# Fitting a helical minibinder to a formyltransferase surface

A protein surface that mixes exposed nonpolar groups with charged side chains poses a chemical problem: a binder gains by covering the former, but pays for stripping water from the latter unless it supplies suitable partners. The target here, phosphoribosylglycinamide formyltransferase from Staphylococcus epidermidis, presented such a surface to a minibinder of 90 residues. All structures and changes in binding described below were predicted by a computational model, and none was observed in an experiment.

Target sequence: MTNIAIFASGSGSNFENIVKHIQTGQLSGINVTALYTDNEGVPCIDRAKNLNIPIHINKPKDFSSKSLYEQHLLKLLSSEEVQWIVLAGYMRLVGQDLLQAYEGRILNIHPSLLPKFKGLDAIGQALESGDTVTGSTVHYVDSGMDTGEIIEQQQCDIKPDDTKEQLEDRVKHLEYELYPRVIAKIIK

Starting binder sequence: MTDEERAEILEKKAEEVQMQMIDFMQENDVEGYLDGHGHPKKGTLLYELFRAFLKVMVAYDQGTIEEAEERFKKLKKAFKKFKKEVLAKQ

Predicted complex (target, then binder):
Amino acid sequence: MTNIAIFASGSGSNFENIVKHIQTGQLSGINVTALYTDNEGVPCIDRAKNLNIPIHINKPKDFSSKSLYEQHLLKLLSSEEVQWIVLAGYMRLVGQDLLQAYEGRILNIHPSLLPKFKGLDAIGQALESGDTVTGSTVHYVDSGMDTGEIIEQQQCDIKPDDTKEQLEDRVKHLEYELYPRVIAKIIK
Amino acid sequence: MTDEERAEILEKKAEEVQMQMIDFMQENDVEGYLDGHGHPKKGTLLYELFRAFLKVMVAYDQGTIEEAEERFKKLKKAFKKFKKEVLAKQ
């Protein structure tokens, strides 16, 4: 049984999907100790409550530095014997304290075929690019923005008449298969 | 300074601005800037701010470092203008 923490800043749709895969037996040997969020009043909190997952709400603004914020997170993670951090819509850049403590044990999913379309609004970047395909990437987290070692990617079409919402939804549904598959492969 | 070193610095600066944008939007009332799908509403300073960020990243991926750096300056100005408007409404 491997303990993981899932980090999310907003919707929490991938968080919910991962937990449902665990609870239905589709993803075995994984225990989610808690949802870690940096925001109050966001949908991922409601999803965690509905799924009976403990919640840690810790706002970086309540700390005088990123290091103090991350040291607080590390205290919680250690007390729960968390072995892996799984980022699922976590909007903050991971700092040095988390990176050092969890070197090689932090996963992220990004809604593009990295190294293309790093950073904010990857769906919008893809729509502006003129490309006919995009996708999602699961990668290890390092000190850069979406620059860690790629583990697995999966592509989908960009249709000529796609709205941002339509492409977002198509990529999100692809991620629901991709992320649990990578977690099962990597986190043992 | 090499182009690679400049690009690395720009990437870190863009990451910092992205974090600041997210923090600001979470800490302030920006509901009037969003459409029914949670995207920036056309014609608002938030829409222009998101467009400015997108233009930096497109130049970073497909353009020159000089172009990306110039667009980054515009991004900083767009963010300052957006923050000023939001704070003036409080």
């Amino acid at each position: 049984m491997t303990n993981i923490a899932i980090f999310a800043s907003g919707s929490g749709s991938n968080f919910e999907n991962i937990v449902k895969h665990i609870q239905t037996g589709q993803l075995s040997g994984i225990n989610v100790t808690a949802l870690y969020t940096d925001n109050e009043g966001v949908p991922c909190i409601d999803r965690a409550k509905n799924l009976n997952i403990p919640i840690h709400i810790n706002k970086p603004k309540d700390f005088s530095s990123k290091s103090l914020y991350e040291q607080h997170l590390l205290k919680l993670l250690s007390s729960e014997e968390v072995q892996w951090i799984v980022l699922a819509g976590y909007m903050r850049l991971v700092g040095q304290d988390l990176l050092q403590a969890y070197e090689g044990r932090i996963l992220n999913i990004h809604p593009s075929l990295l190294p293309k379309f790093k950073g904010l609004d990857a769906i919008g970047q893809a729509l502006e690019s003129g490309d006919t395909v995009t996708g999602s990437t699961v990668h290890y987290v390092d000190s850069g923005m979406d620059t860690g070692e790629i583990i697995e990617q999966q592509q989908c079409d960009i249709k000529p008449d796609d709205t941002k919402e339509q492409l977002e939804d198509r990529v999100k549904h692809l991620e629901y298969e991709l992320y649990p598959r990578v977690i099962a492969k990597i986190i043992k | 300074m090499t182009d690679e070193e400049r690009a690395e610095i720009l990437e870190k600066k863009a990451e910092e601005v992205q974090m600041q944008m997210i923090d600001f939007m979470q800490e302030n009332d920006v509901e009037g800037y969003l459409d029914g799908h949670g995207h920036p509403k056309k014609g608002t300073l938030l829409y222009e701010l998101f467009r400015a960020f997108l233009k930096v990243m497109v130049a970073y991926d497909q353009g020159t470092i000089e172009e990306a750096e110039e667009r980054f300056k515009k991004l900083k100005k767009a963010f300052k203008k957006f923050k000023k408007e939001v704070l003036a409404k409080q």

Each round made one or two substitutions in the working design, meaning the best binder up to that point, and was judged against it.

## The two helices and the connecting loop

Round 1 combined Q26E in the binder's first helix with R51K in its second, and the ranking was essentially unchanged. One substitution added a negative charge and the other preserved a positive one. The model could not place either this variant or the starting binder reliably on the target, so there were no contacts to compare.

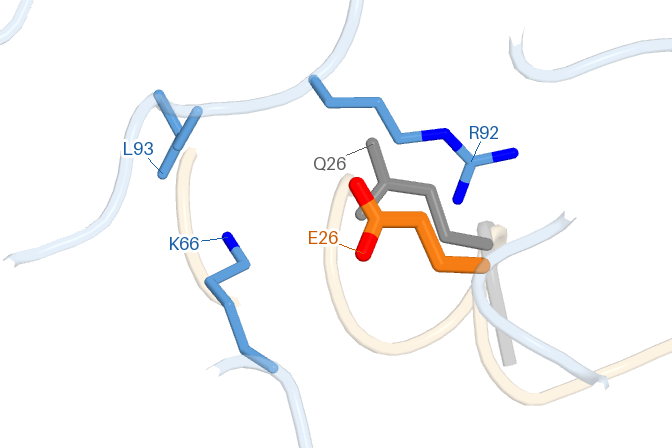
Q26E near target Lys66, Arg92 and Leu93, with the old binder laid onto the new pose, the old side chain in gray, the new one in orange and target residues in blue. Dashes in these pictures mark polar contacts in a single prediction; the discussion ignores those that don't recur across predictions.

In round 2, Q26W ranked lower. A flexible amide had become a bulky indole, but without a dependable binding geometry the loss could not be traced to any contact.

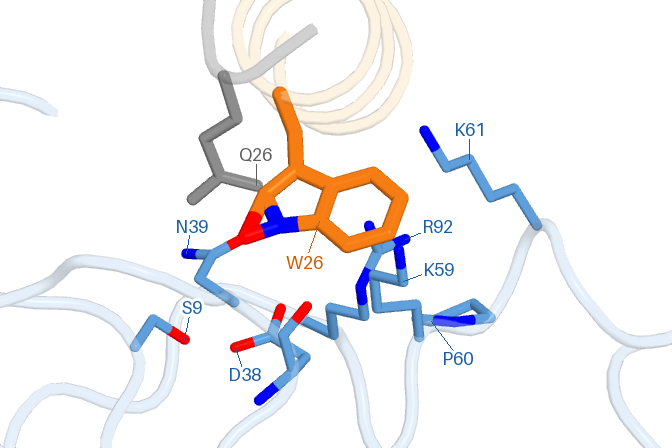
Q26W among target residues including Asp38, Asn39, Pro60 and Arg92.

Round 3 tested R51K alone, which was predicted to be tolerated. Exchanging guanidinium for ammonium kept the charge and left the binder's placement uncertain. The starting sequence remained the working design.

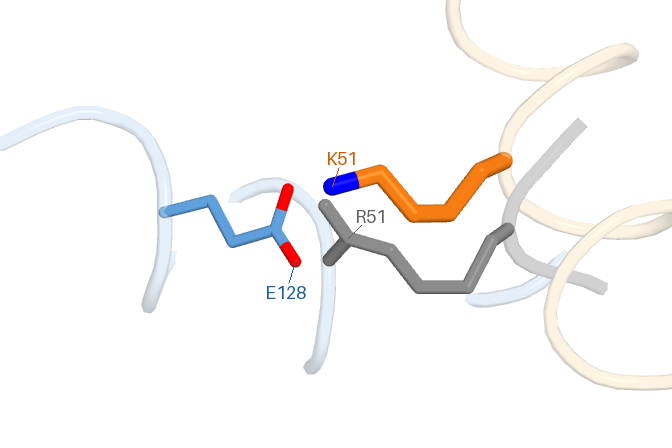
R51K beside target Glu128.

The pair E15W and L54Q, in round 4, was predicted to be damaging. The first helix gained a large aromatic group while the second exchanged a nonpolar side chain for a polar one. No trustworthy complex emerged, and the two effects could not be separated.

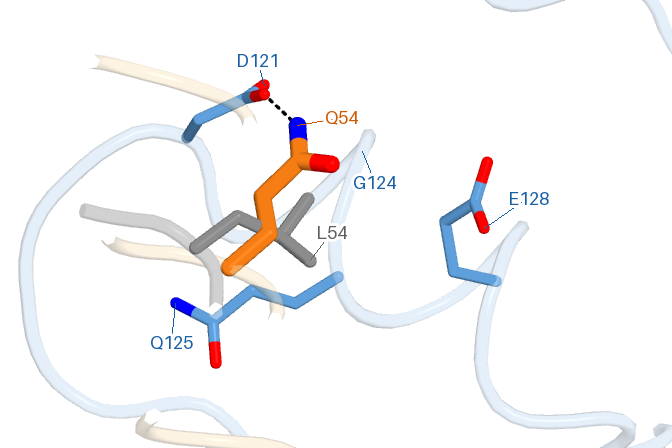
L54Q with target Asp121, Gly124, Gln125 and Glu128.

Round 5 paired E15W with the loop substitution H37K and ranked level with the working design. The binding geometry was still unresolved. Since tryptophan brought no net loss in this company, L54Q became the likelier cause of the previous decline.

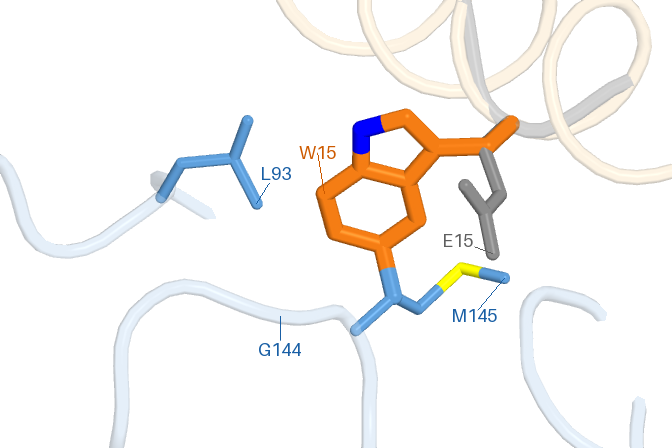
E15W near target Leu93, Gly144 and Met145, with the old binder superimposed on the new pose.

With D23W and L54Q, round 6 gave a design less likely to bind, by the model. Again no contacts could be trusted. Both variants carrying Gln54 had now fallen, hinting that this binder position preferred leucine, although D23W might have contributed.

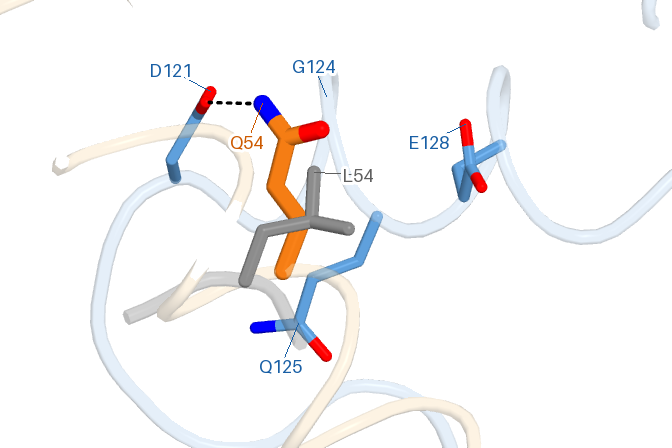
L54Q alongside target Asp121, Gly124, Gln125 and Glu128.

Round 7 introduced E27D and H39N, with little effect on rank. Shortening an acid in the first helix and replacing a loop imidazole with an amide did not settle the binder on the target, and neither was kept.

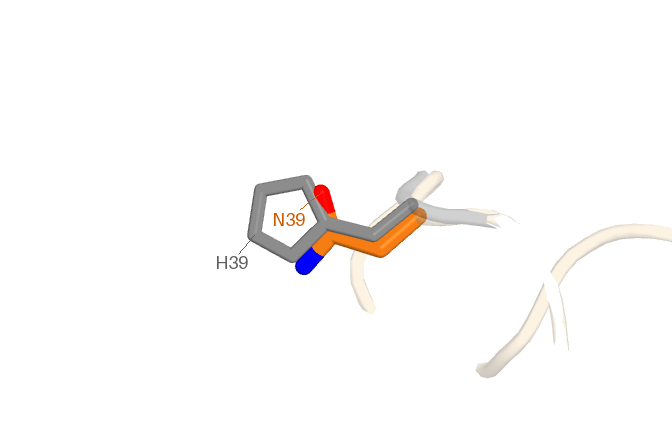
H39N with the old binder laid onto the new pose and no target residue near enough to draw.

## The first helix and its neighbours on the target

In round 8, E15A together with E27D ranked far higher. The model now placed the binder with confidence: its Ala15 rested against target Met145, while its Asp27 only grazed target Lys61.

Alanine favors a helix and can lie close to methionine without burying a charge, which plausibly suited this spot better than glutamate or the much larger tryptophan. E27D had also brought no gain in round 7. These clues pointed toward Ala15, but it was never tested alone, so the credit belonged to the pair. Both entered the working design.

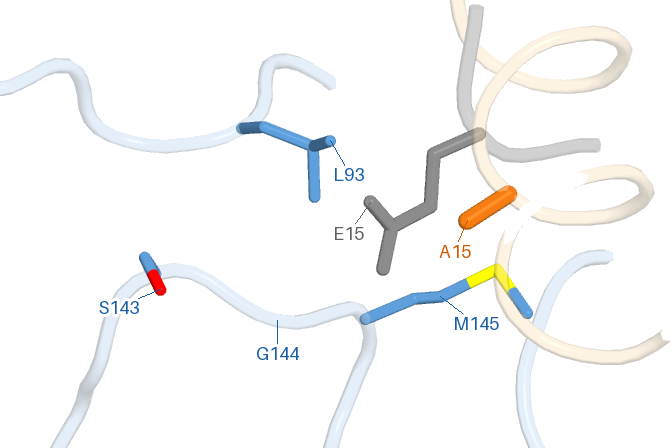
E15A with target Leu93, Ser143, Gly144 and Met145.

Round 9 made E11L, and the binder was predicted to bind much more tightly. Its Glu11 had lain against target Lys118 and formed a salt bridge with it. Leu11 kept the packing without the charge pair, and elsewhere binder Gln62 gained a hydrogen bond to the backbone of target Ser129.

Lysine carries a hydrocarbon stem beneath its charged tip. Covering that stem may have been worth more than the salt bridge, whose attraction is partly offset by the cost of shedding water. Leu11 was carried forward.

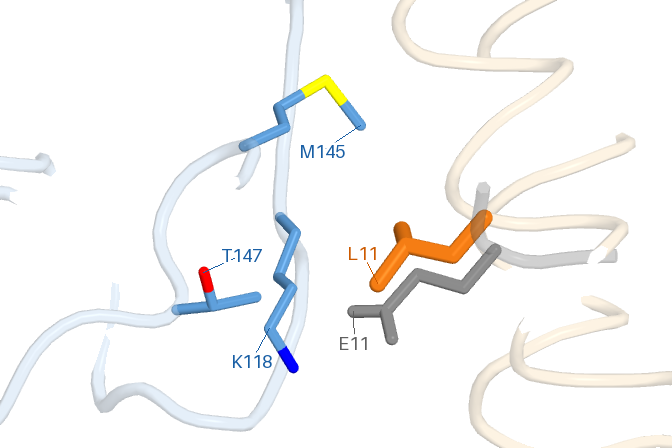
E11L near target Lys118, Met145 and Thr147.

## Polar contacts across the interface

Q26Y, in round 10, was predicted to be tolerated. Binder Gln26 had hydrogen-bonded to target Asp38, Asn39 and Arg92, whereas tyrosine leaned against target Ser9, Asn39, Met91 and Arg92. Binder Ile22 also reached target Leu120, while binder Gln62 lost its hydrogen bond to target Asp131. Added packing apparently balanced the lost polar contacts, and the working design stayed as it was.

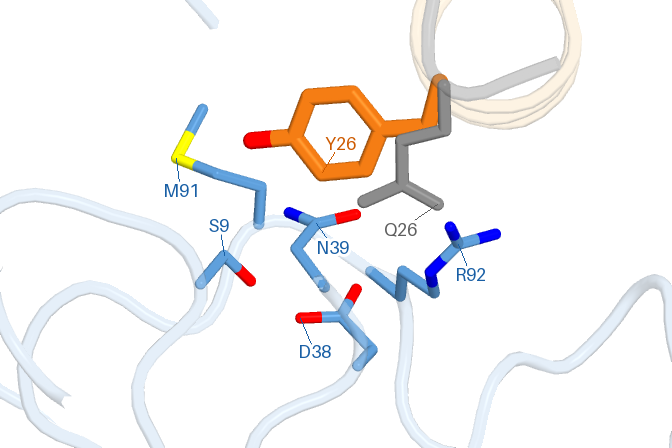
Q26Y among target Ser9, Asp38, Asn39, Met91 and Arg92.

Round 11 tried R51N, which ranked lower. Binder Arg51 had formed a salt bridge with target Glu128, but the short, neutral asparagine found no lasting partner. Binder Asp35 also came near the like-charged target Glu165, and the bond from binder Gln62 to target Asp131 disappeared. New packing of binder Met21 and Ile22 on target Leu120 did not compensate. A long cation seemed useful here, consistent with the earlier tolerance of lysine.

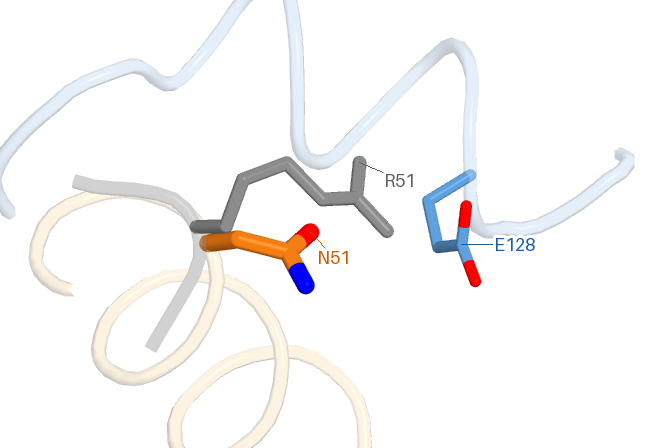
R51N beside target Glu128.

The loop substitutions H37N and H39N left the rank about the same in round 12. Binder position 37 had no persistent contact before or after, while position 39 lost a hydrogen bond to target Glu168. Bonds from binder Gln26 to target Asn39 and from binder Gln62 to target Asp131 also went. These interactions evidently counted for little, perhaps because water could replace them. The histidines were retained.

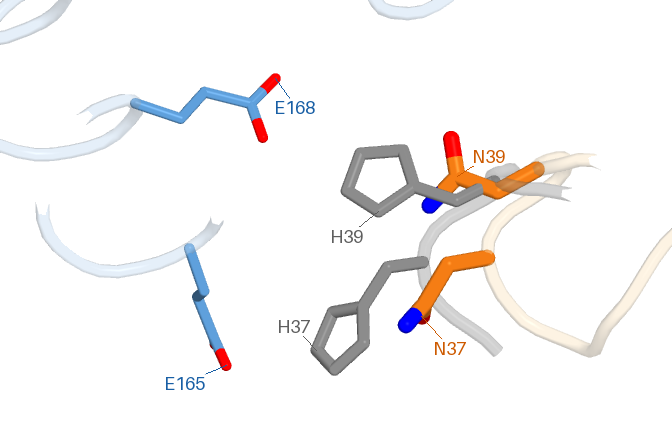
H37N and H39N with target Glu165 and Glu168.

## The target loops around Asn39 and Leu120

Round 13, M57Q, was predicted to be severely damaging. Binder Met57 had nestled against target Lys118, Gln125 and Met145, and with glutamine the model no longer found a reliable complex. The two side chains are similar in length, so polarity was the probable cause: an amide needs hydrogen-bond partners where a thioether can simply pack.

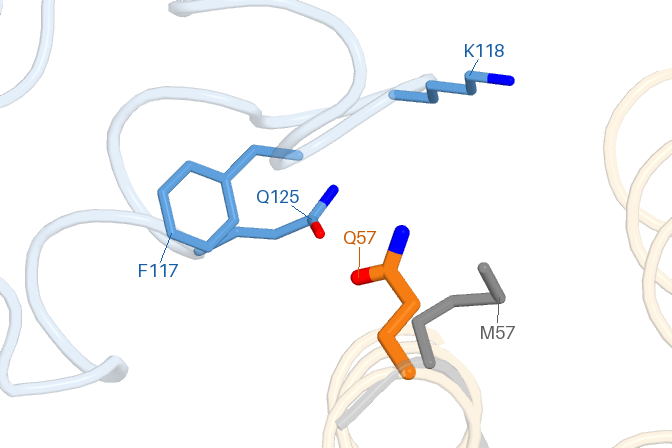
M57Q near target Phe117, Lys118 and Gln125, with the old binder overlaid on the new pose.

In round 14, Q26R ranked far lower. Arginine replaced the glutamine's hydrogen bonds with a salt bridge to target Asp38 and packing against target Asn39 and Pro60, but brought its charge close to target Arg92. On the second helix, binder Val58 lost contact with target Gln125 and Glu128, and binder Asp61 with target Lys116. Repulsion and a shift in the binder's seating may have outweighed the new salt bridge.

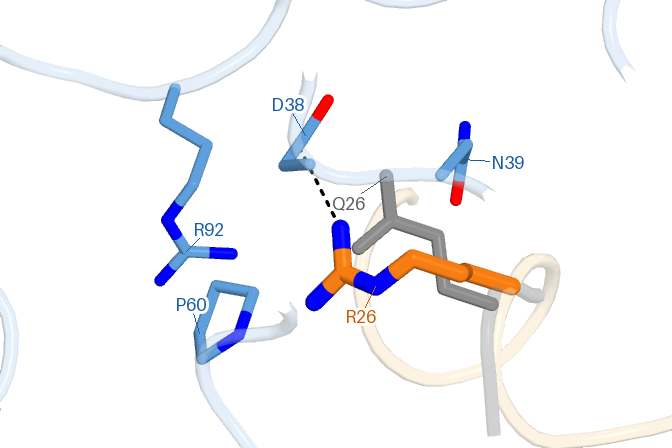
Q26R with target Asp38, Asn39, Pro60 and Arg92.

Round 15 combined Q26Y and H39N, and the model judged binding about as likely as before. Binder Tyr26 lay against target Asn39 and Arg92, hydrogen-bonding to the former. The new loop asparagine only brushed target Lys164 and Glu165, giving up the histidine's bond to target Glu168, and binder Gln62 again released target Asp131. This echoed the neutral results of rounds 10 and 12, and neither substitution was adopted.

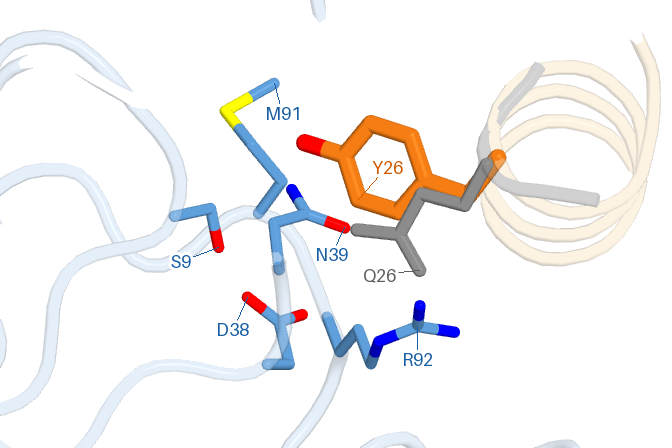
Q26Y alongside target Ser9, Asp38, Asn39, Met91 and Arg92.

Q26N with F53W, in round 16, was predicted to be slightly advantageous. The shorter binder Asn26 kept a hydrogen bond to target Asn39 but lost those to Asp38 and Arg92. Binder Trp53 covered target Gly119 and Leu120, as phenylalanine had, and added a hydrogen bond to the Leu120 backbone. Binder Leu54 exchanged contact with target Glu128 for Asp121, and binder Gln62 lost its bond to the backbone of target Ser129.

Tryptophan's ring NH offers a donor that phenylalanine lacks, a possible source of the small gain, though neither substitution was isolated. Both joined the working design.

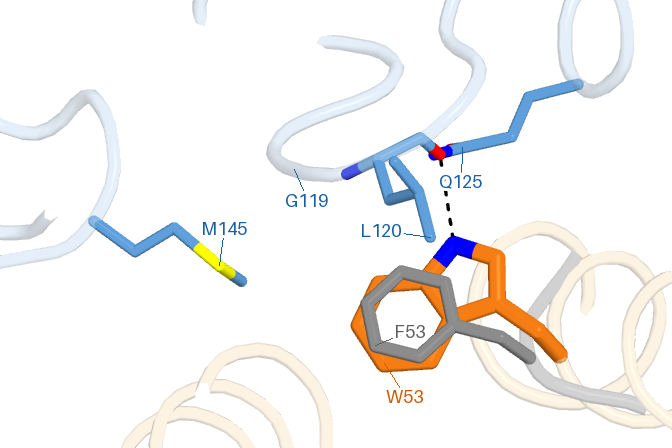
F53W with target Gly119, Leu120, Gln125 and Met145.

## The middle of the first helix

Round 17 made M21L, and the rank hardly moved. Both side chains made only glancing contact with target Leu120, which probably explained the indifference. Packing appeared between binder Gln18, Asp27 and His39 and target Met145, Lys61 and Glu168, respectively, while binder Met19 left target Arg92. Methionine stayed at position 21.

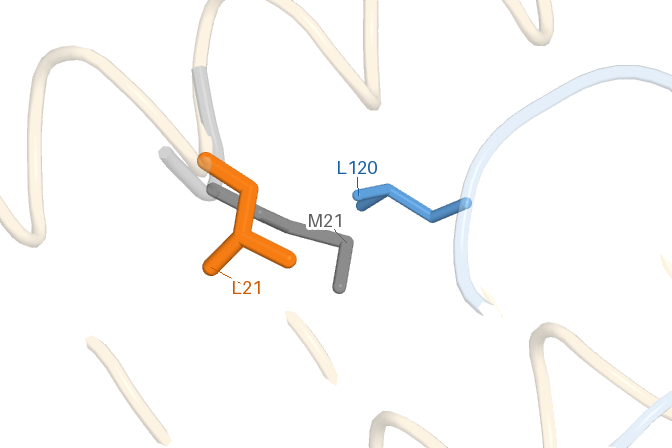
M21L beside target Leu120.

After Q18W and H39N in round 18, the design was far less likely to bind, by the model. Binder Gln18 had fitted against target Gly119 and Leu120 and hydrogen-bonded to the Leu120 backbone, while binder His39 had touched target Lys164 and bonded to Glu165 and Glu168. The variant could not be placed with any certainty. Because H39N had been tolerated in other combinations, suspicion fell on Q18W, whose rigid ring may have been too large so near the target backbone. The pairing left that unproven.

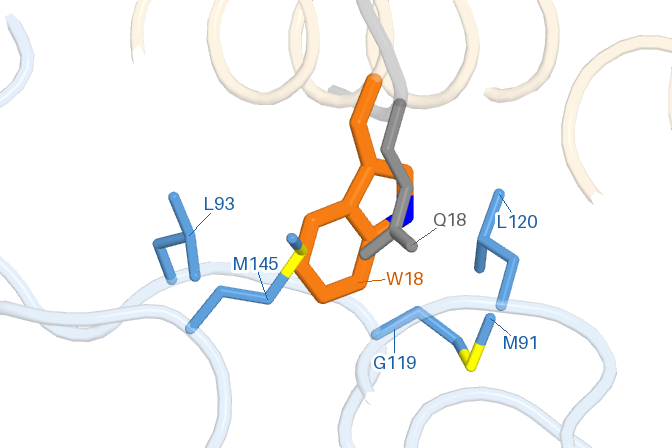
Q18W among target Met91, Leu93, Gly119, Leu120 and Met145.

Round 19 brought M19E and H37N, which were predicted to be tolerated. Binder Met19 had rested on target Arg92 and Leu93; glutamate kept the Leu93 contact and formed a salt bridge with target Lys66. In the loop, binder Asn37 only skimmed target Glu165, where histidine had packed, and binder His39 lost its packing on target Lys164 and its bond to Glu168. The salt bridge and gains elsewhere, including binder Gln18 against target Met145, seemed to offset these losses. Neither substitution was kept.

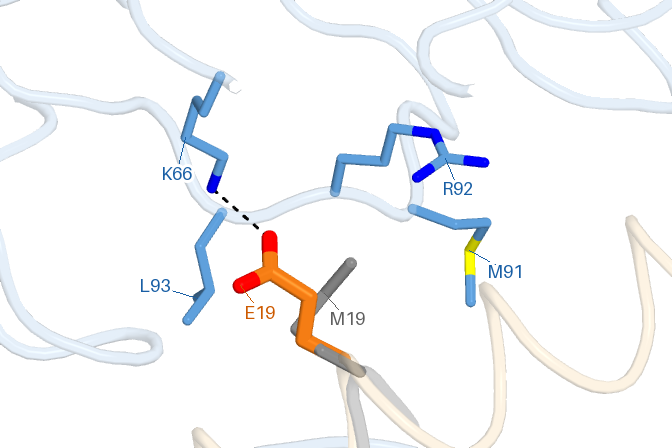
M19E with target Lys66, Met91, Arg92 and Leu93.

## The whole interface

The best design overall was the working design from round 16. It carried E11L, E15A, Q26N, E27D and F53W, ranked far higher than the start, and had a confidently predicted interface.

Final binder sequence: MTDEERAEILLKKAAEVQMQMIDFMNDNDVEGYLDGHGHPKKGTLLYELFRAWLKVMVAYDQGTIEEAEERFKKLKKAFKKFKKEVLAKQ

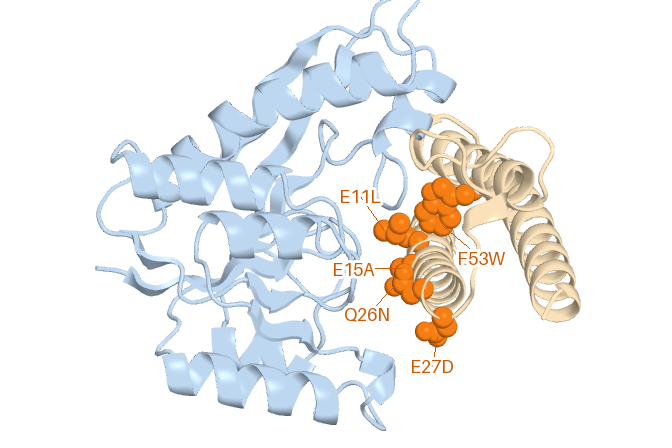
The final complex, with the target in pale blue, the binder in pale orange and side chains that differ from the start as orange spheres.

The predictions favored nonpolar cover around target Lys118 and Met145, supplied by leucine at binder position 11, a small alanine at 15 and methionine at 57. Beside this patch, binder Gln18 and Trp53 combined packing with hydrogen bonds to the backbone of target Leu120, whose neighbours also included binder Phe50. Leucine appeared preferable at binder position 54, against target Asp121, Gly124 and Gln125, as did a long positive side chain at 51, facing target Glu128.

Binder position 26 accepted an amide or tyrosine near target Asn39, and positions 19, 21, 37 and 39 allowed some variation. The predictions argued most directly against glutamate at binder position 11, glutamine at 57, asparagine at 51, and arginine or tryptophan at 26. With less certainty, because the evidence came from paired substitutions, they also disfavored glutamate at 15, glutamine at 54 and a bulky ring at 18.